# Mutating a minibinder against a response regulatory domain

The target was a response regulatory domain-containing protein from a Planctomycetota bacterium.

Target sequence, possibly one domain of the protein: MKILIIDDDEELIDVLEDLLKTDHEVTCFNDPLKAWEHYQENQDFNVVITDFMMPKLRGDALIAKIFELTPNQSFIVISGFFTKQFTDILKISNAYIQMIKKPLDLFELEKALDSISKIR

Starting binder sequence: MSDEELVRIVIRIILDFIRRTGGKRDNLIELYAEIKRYINRIKNKKLRRRVERDTVAIVKELYRIMKAQ

Folding the sequences together gives this model.
């Protein structure tokens, strides 16, 4: 799959890239504004993996920007917690969004990726 | 710390993880993150790349074993 990973934690990005790049085409950004600039030029991703809480542009704001451009984009959202309001918005969305609670577990991540691969 | 000592630490962390978990599911991302911190300190570039490649292969094999339980 083609995977876009957005997280301000540089260590986590390096770890995820190493573990996923043997089986997937991985593109990473530690700056959500640079990720958004890239996405405007290239929307060819099977899944966007984004942290929920990031400086400069929160993950929920990033998701909203991407939905305006690509309404059916699949997401995996990573957070230590989720608000009820955000969870309710996800239930209304037509996009396939999987939520993973920190600390990130490879088994949960691979399960989410497998689910998304079955949609296409 | 010498490159040799760093490699020995990486091996020790992997073996200790295997012994403690007994092959049961545990957090492989946290395992690799800990190991990656030591790999990043290896000065010899060729050695660092080899240890990184070999460690990723080991973590992926652990994933397969633990998933099959």
């Amino acid at each position: 799959m083609k995977i876009l990973i957005i997280d301000d934690d540089e260590e986590l990005i390096d770890v995820l890239e190493d573990l996923l790049k043997t089986d997937h085409e991985v593109t990473c950004f530690n700056d959500p504004l640079k990720a958004w600039e890239h996405y405007q030029e290239n929307q060819d991703f099977n899944v966007v993996i984004t942290d929920f809480m990031m400086p400069k542009l929160r993950g929920d704001a990033l998701i909203a920007k991407i939905f305006e451009l690509t309404p059916n984009q699949s997401f995996i959202v990573i957070s230590g917690f989720f608000t009820k309001q955000f969870t309710d918005i996800l239930k209304i969305s037509n996009a396939y969004i999987q939520m993973i609670k920190k600390p990130l577990d490879l088994f949960e991540l691979e399960k989410a990726l497998d689910s998304i691969s079955k949609i296409r | 710390m010498s490159d040799e000592e760093l490699v020995r630490i990486v091996i020790r962390i992997i073996l200790d993880f295997i012994r403690r978990t007994g092959g049961k599911r545990d957090n492989l991302i946290e395992l690799y993150a800990e190991i990656k911190r030591y790999i990043n300190r290896i000065k010899n570039k060729k050695l660092r790349r080899r240890v990184e490649r070999d460690t990723v292969a080991i973590v992926k094999e652990l994933y397969r074993i633990m998933k099959a339980q």

All structures and binding effects described here were inferred by computation, not observed in experiments.

Step 1. With N27K+E52K, the complex was predicted to form far less readily than with the starting design, which remained the incumbent, or best design so far. In helix 3, K52 replaced a like-charge pairing with target D18 by a salt bridge, although it lay near target K21. The binder's loop lost the hydrogen bond from N27 to the backbone of target L104, and binder I29 stopped touching target D105. These losses may have outweighed the new bridge.

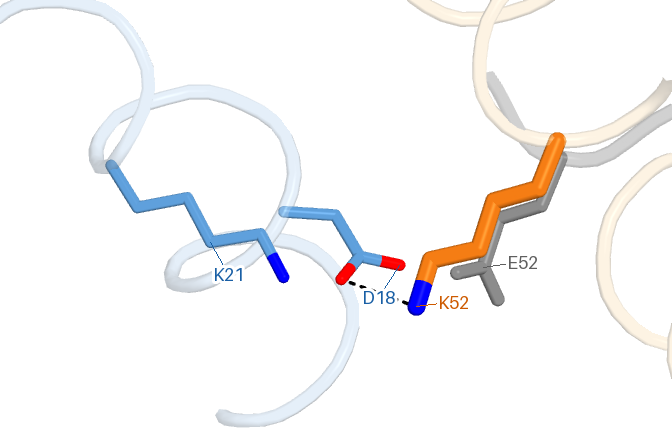
E52K beside target D18 and K21, with the old side chain in gray, the new one in orange and target residues in blue. Dashes in these pictures mark polar contacts in a single prediction; the description keeps to bonds found in a majority of the models.

Step 2. When K36L+K60R was applied, predicted binding went down. Leucine at position 36 in helix 2 touched target D14 but could not keep lysine's salt bridge to D18. In helix 3, R60 still bonded to the backbone of target L19, but left T22 and D23 for E110. Binder R37 also lost its packing against target E11.

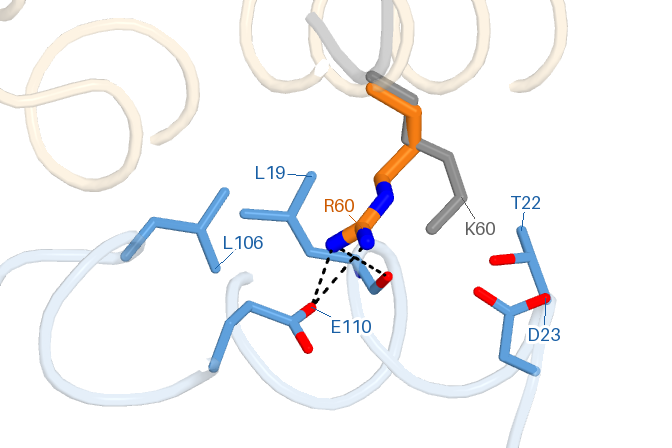
K60R among target L19, T22, D23, L106 and E110.

Step 3. R25Y+Y32D greatly weakened modelled binding, and no reliable placement of the binder emerged. In the incumbent, loop residue R25 rested on target F107, while Y32 in helix 2 covered target V15, D18 and L19 and hydrogen-bonded to D18. Aspartate would remove that aromatic surface and bring a negative charge toward an acid, a plausible source of harm.

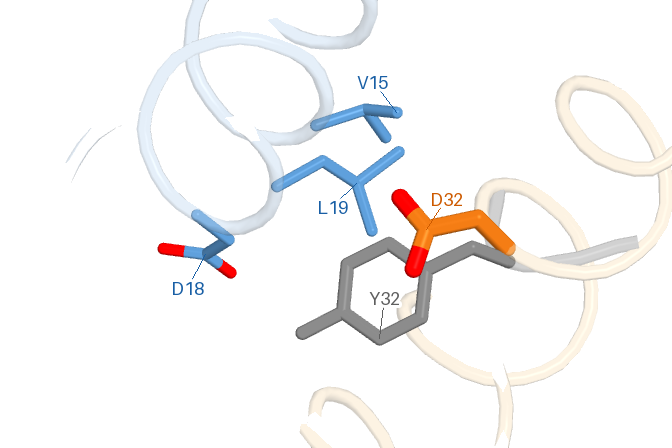
Y32D laid onto the earlier design's pose, with target V15, D18 and L19.

Step 4. A binder carrying I29L+K60N was predicted to underperform the incumbent by a wide margin, and its pose was uncertain. I29 in helix 2 had fitted against target L104, D105 and L106, and leucine offered the same volume with different branching. Asparagine, short and neutral, could not reproduce the salt bridge from K60 to target D23.

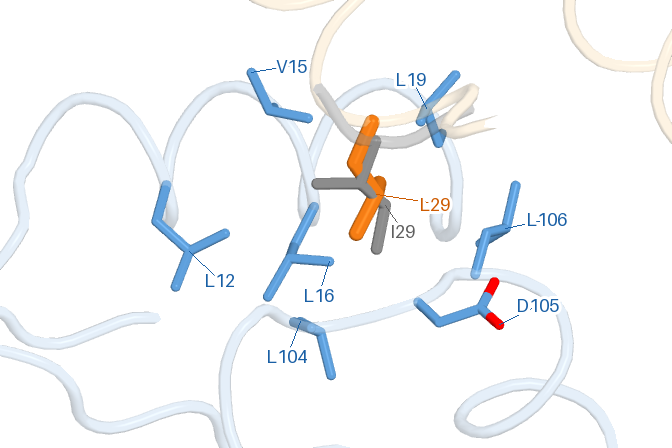
I29L with nearby target residues, including L104, D105 and L106.

Step 5. Introducing I29L+Y63F decreased computed affinity. L29 reached target L16 but left D105, and binder N27 lost its hydrogen bond to the backbone of target L104. In helix 3, F63 kept tyrosine's contacts with target L106, F107 and E110. The disturbance therefore seemed to center on position 29, although the missing hydroxyl could also have mattered.

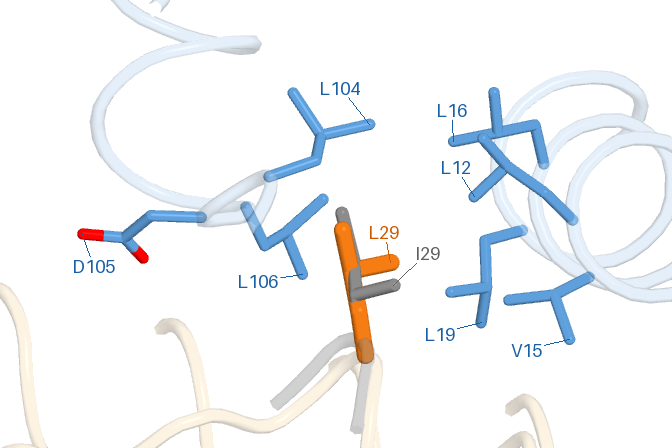
I29L with target residues including L16, L104 and L106.

Step 6. R19E+E52R seemed to help predicted binding, and this variant became the incumbent. Position 19 in helix 1 had no lasting target contact before or after. R52 only grazed target D18, but the acid that had faced it was gone, and binder K36 gained a hydrogen bond to the backbone of target D14. Relief of repulsion was a reasonable explanation, provided other changes had masked it in step 1, but neither mutation was tested alone.

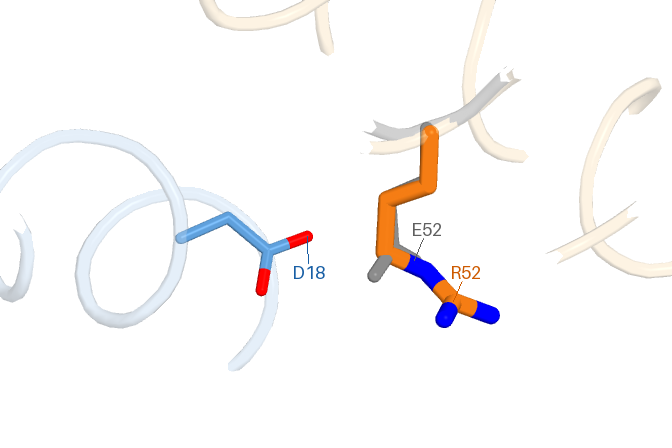
E52R beside target D18.

Step 7. With R25Q+R37Q, the complex was expected to form far less readily, and the binder could not be placed with confidence. R37 in helix 2 had packed against target E11 and formed a salt bridge with it, while R25 had lain against target F107. Glutamine remained polar but lacked arginine's reach and charge, which may have loosened both sites.

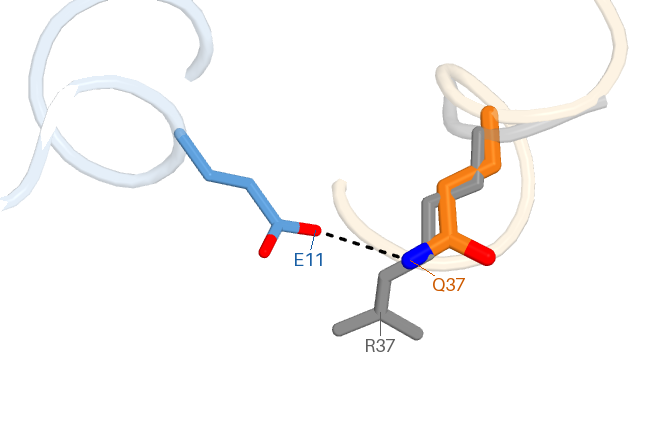
R37Q beside target E11.

Step 8. When R25D+K36W+M66Y was applied, predicted binding fell sharply. There was no dependable pose to inspect. Binder R25 and M66, the latter in helix 3, had both touched target F107, so two partners of one ring changed together. Bulky, neutral tryptophan also removed the charge that had paired K36 with target D18.

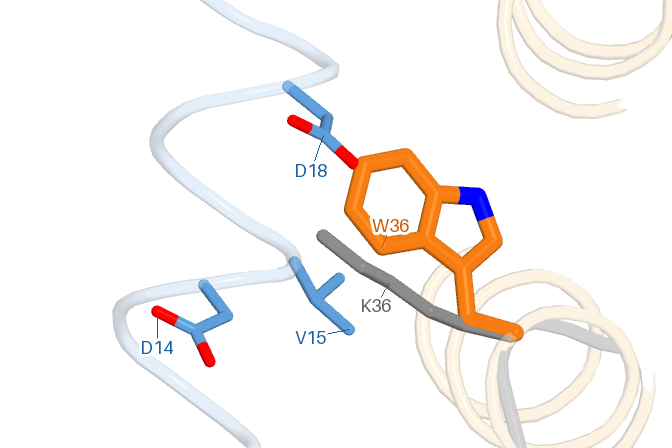
K36W laid onto the earlier design's pose, with target D14, V15 and D18.

Step 9. R25Y+A33L weakened modelled binding. Y25 stayed against target F107 and added hydrogen bonds to its backbone and to D105. In helix 2, L33 pressed against target E11 and V15, which alanine had scarcely reached. However, binder L28 lost target F107, and binder K36 traded its backbone bond with target D14 for a salt bridge. These mixed changes did not clearly explain the decline. Since Y25 allowed a defined pose here, Y32D became the likelier culprit in step 3.

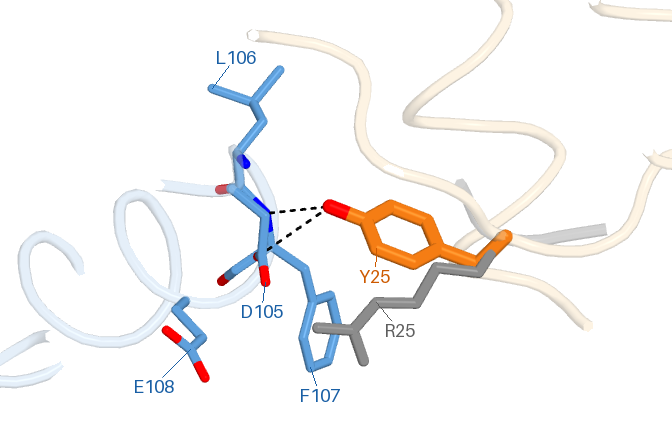
R25Y beside target D105, L106, F107 and E108.

Step 10. A binder carrying R52I+Y63R+M66P was predicted to underperform the incumbent. I52, like arginine, only brushed target D18. R63 gained a salt bridge to target E110, but binder positions 28, 63 and 66 all lost contact with target F107, and the N27 hydrogen bond disappeared. Proline may also have distorted helix 3. New contacts from binder K36 and N40 to target D14 apparently did not compensate.

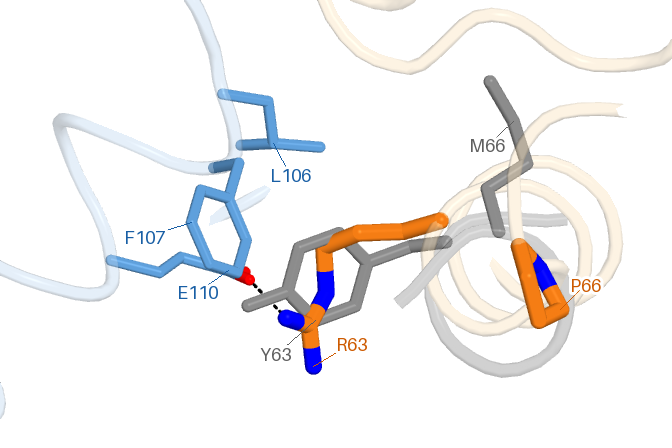
Y63R+M66P with target L106, F107 and E110.

Step 11. Introducing K36I+R37Q decreased predicted affinity. The salt bridges from helix 2 to target D18 and E11 both vanished, and the neutral replacements hardly reached the target. Binder R52 formed its own bridge to D18, yet the result suggested that this acidic target helix was better served by the original pair of basic residues.

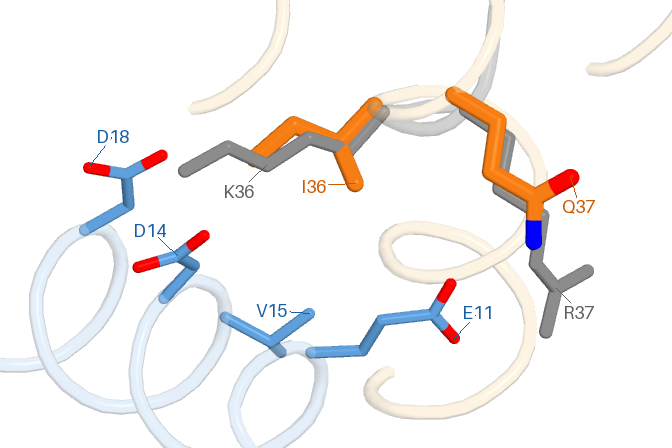
K36I+R37Q with target E11, D14, V15 and D18.

Step 12. R8E+Y38H+D54A appeared to help computed binding, and the three mutations joined R19E+E52R in a new incumbent. They lay in helices 1, 2 and 3, respectively, and none of these positions made persistent contact with the target before or after. The contacts thus offered no explanation, though an effect on the binder's own fold or charge distribution was possible.

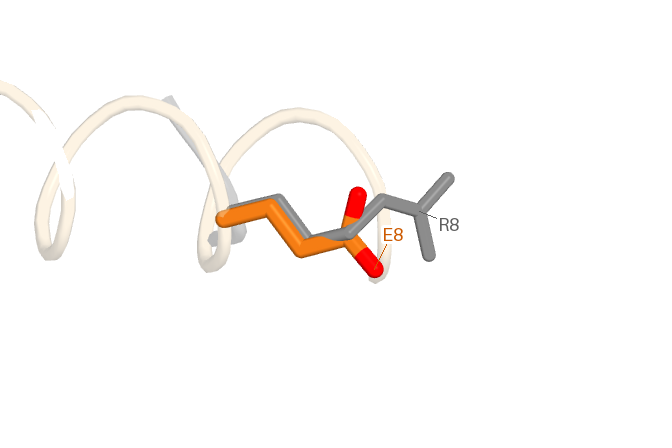
R8E, with no target residue near enough to be drawn.

Step 13. With I29L+K60R, the complex was predicted to form far less readily than with the new incumbent. L29 kept isoleucine's partners and added target L16. R60 formed salt bridges to target D23 and E110 but lost lysine's hydrogen bonds to T22 and the L19 backbone. The geometry of the original side chains may have mattered more than the added contacts.

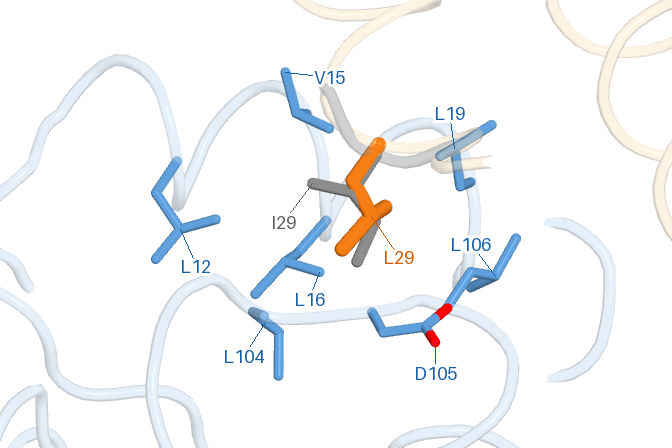
I29L among target residues including L16, L104, D105 and L106.

Step 14. When A33S+V56I+K60Y was applied, modelled binding went down. S33 stayed at the margin of the interface, while I56 in helix 3 gained contact with target L19 as binder V59 lost it. Y60 kept the backbone bond to target L19, lay against L19 and L106, and hydrogen-bonded to E110. It gave up target T22 and D23, however, a possibly costly exchange also seen in step 2.

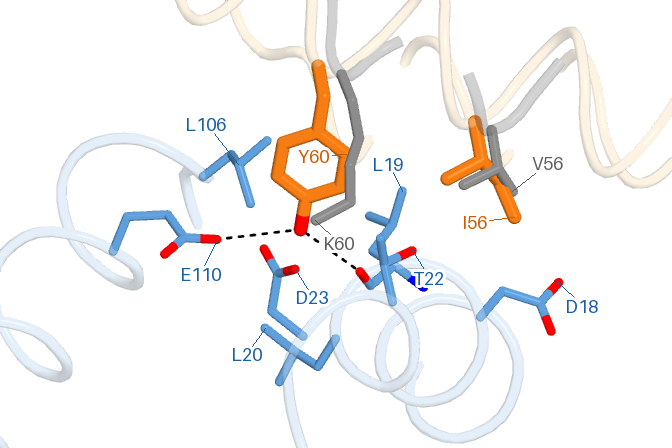
V56I+K60Y with target residues including D18, L19, T22, D23 and E110.

Step 15. R25K+L28M greatly weakened predicted binding. K25 kept the positive charge but had no stable target contact, and M28 in helix 2 held target L106 while losing F107. Although binder K67 came to touch that ring, two chemically mild mutations had removed two of its original partners, which probably contributed to the decline.

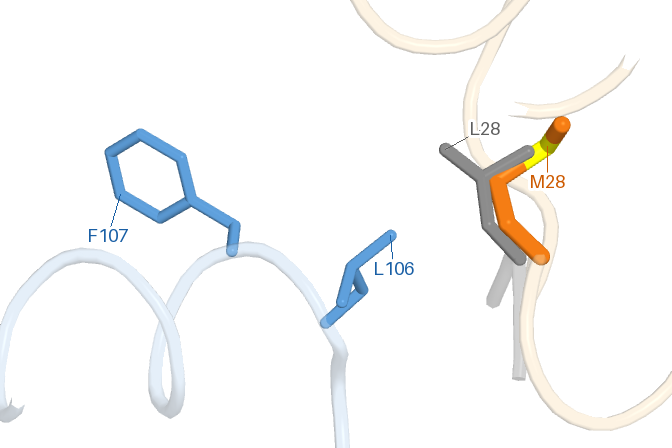
L28M beside target L106 and F107.

Step 16. A binder carrying Y32R+A33F was expected to fall far short of the incumbent, and it adopted no trustworthy pose. Arginine could in principle pair with target D18, but it lacked the ring that had covered V15 and L19. Phenylalanine may also have been too large for the space beside target E11 and V15.

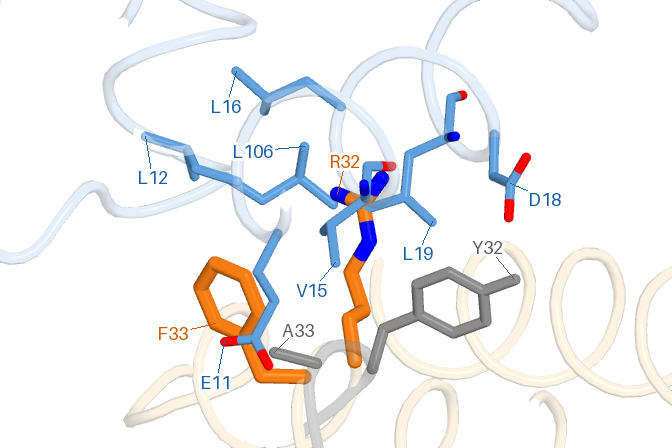
Y32R+A33F laid onto the earlier design's pose, with target residues including E11, V15, D18 and L19.

Step 17. Introducing R25D+I29L+A33K sharply decreased computed affinity and left the binder's placement unresolved. Aspartate was probably too short to replace R25 against target F107, leucine reshaped the side chain facing target L104 and L106, and lysine may have crowded target V15. Their separate effects could not be distinguished.

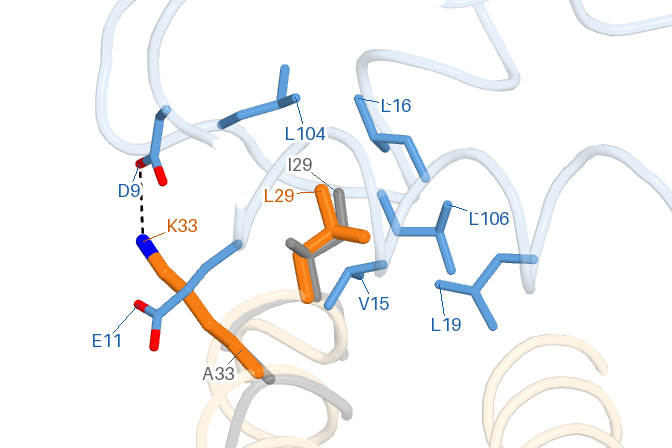
I29L+A33K with target residues including E11, V15, L104 and L106.

The best design was the incumbent from step 12, carrying R8E+R19E+Y38H+E52R+D54A. It was predicted to bind far better than the starting design, and its interface was modelled with confidence.

Final binder sequence: MSDEELVEIVIRIILDFIERTGGKRDNLIELYAEIKRHINRIKNKKLRRRVRRATVAIVKELYRIMKAQ

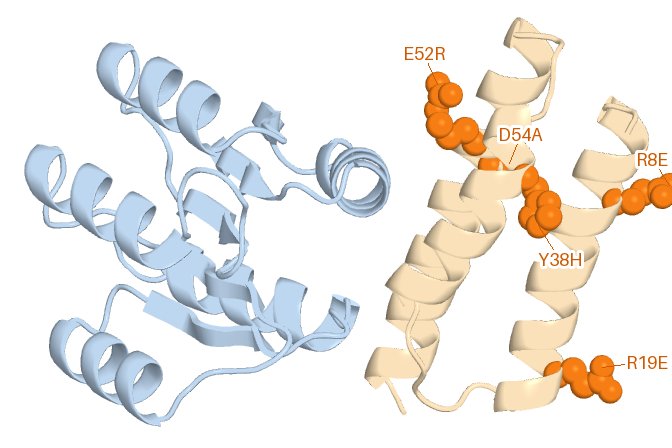
The final complex, with the target in pale blue, the binder in pale orange and side chains that differ from the start as orange spheres.

The predictions favored a binder that covered the target's hydrophobic residues with closely fitted side chains. Binder Y32 supplied a ring over target V15 and L19 and a hydrogen bond to D18. Beta-branched I29 sat against target L104 to L106, V59 met target L19, and the long or bulky R25, L28, Y63 and M66 surrounded target F107. Around this packing, they favored an amide at binder position 27 for the backbone of target L104, basic K36 and R37 for target D18 and E11, and lysine at position 60 for target T22, D23 and the L19 backbone.

The predictions disfavored variants that stripped partners from target F107, neutralized binder K36 or R37, enlarged A33, or replaced I29, Y32 or K60, although mutations always came in groups and individual blame remained an inference. The predicted gains came with the main contacts preserved, the acid at binder position 52 removed from beside target D18, and the remaining mutations placed away from the interface.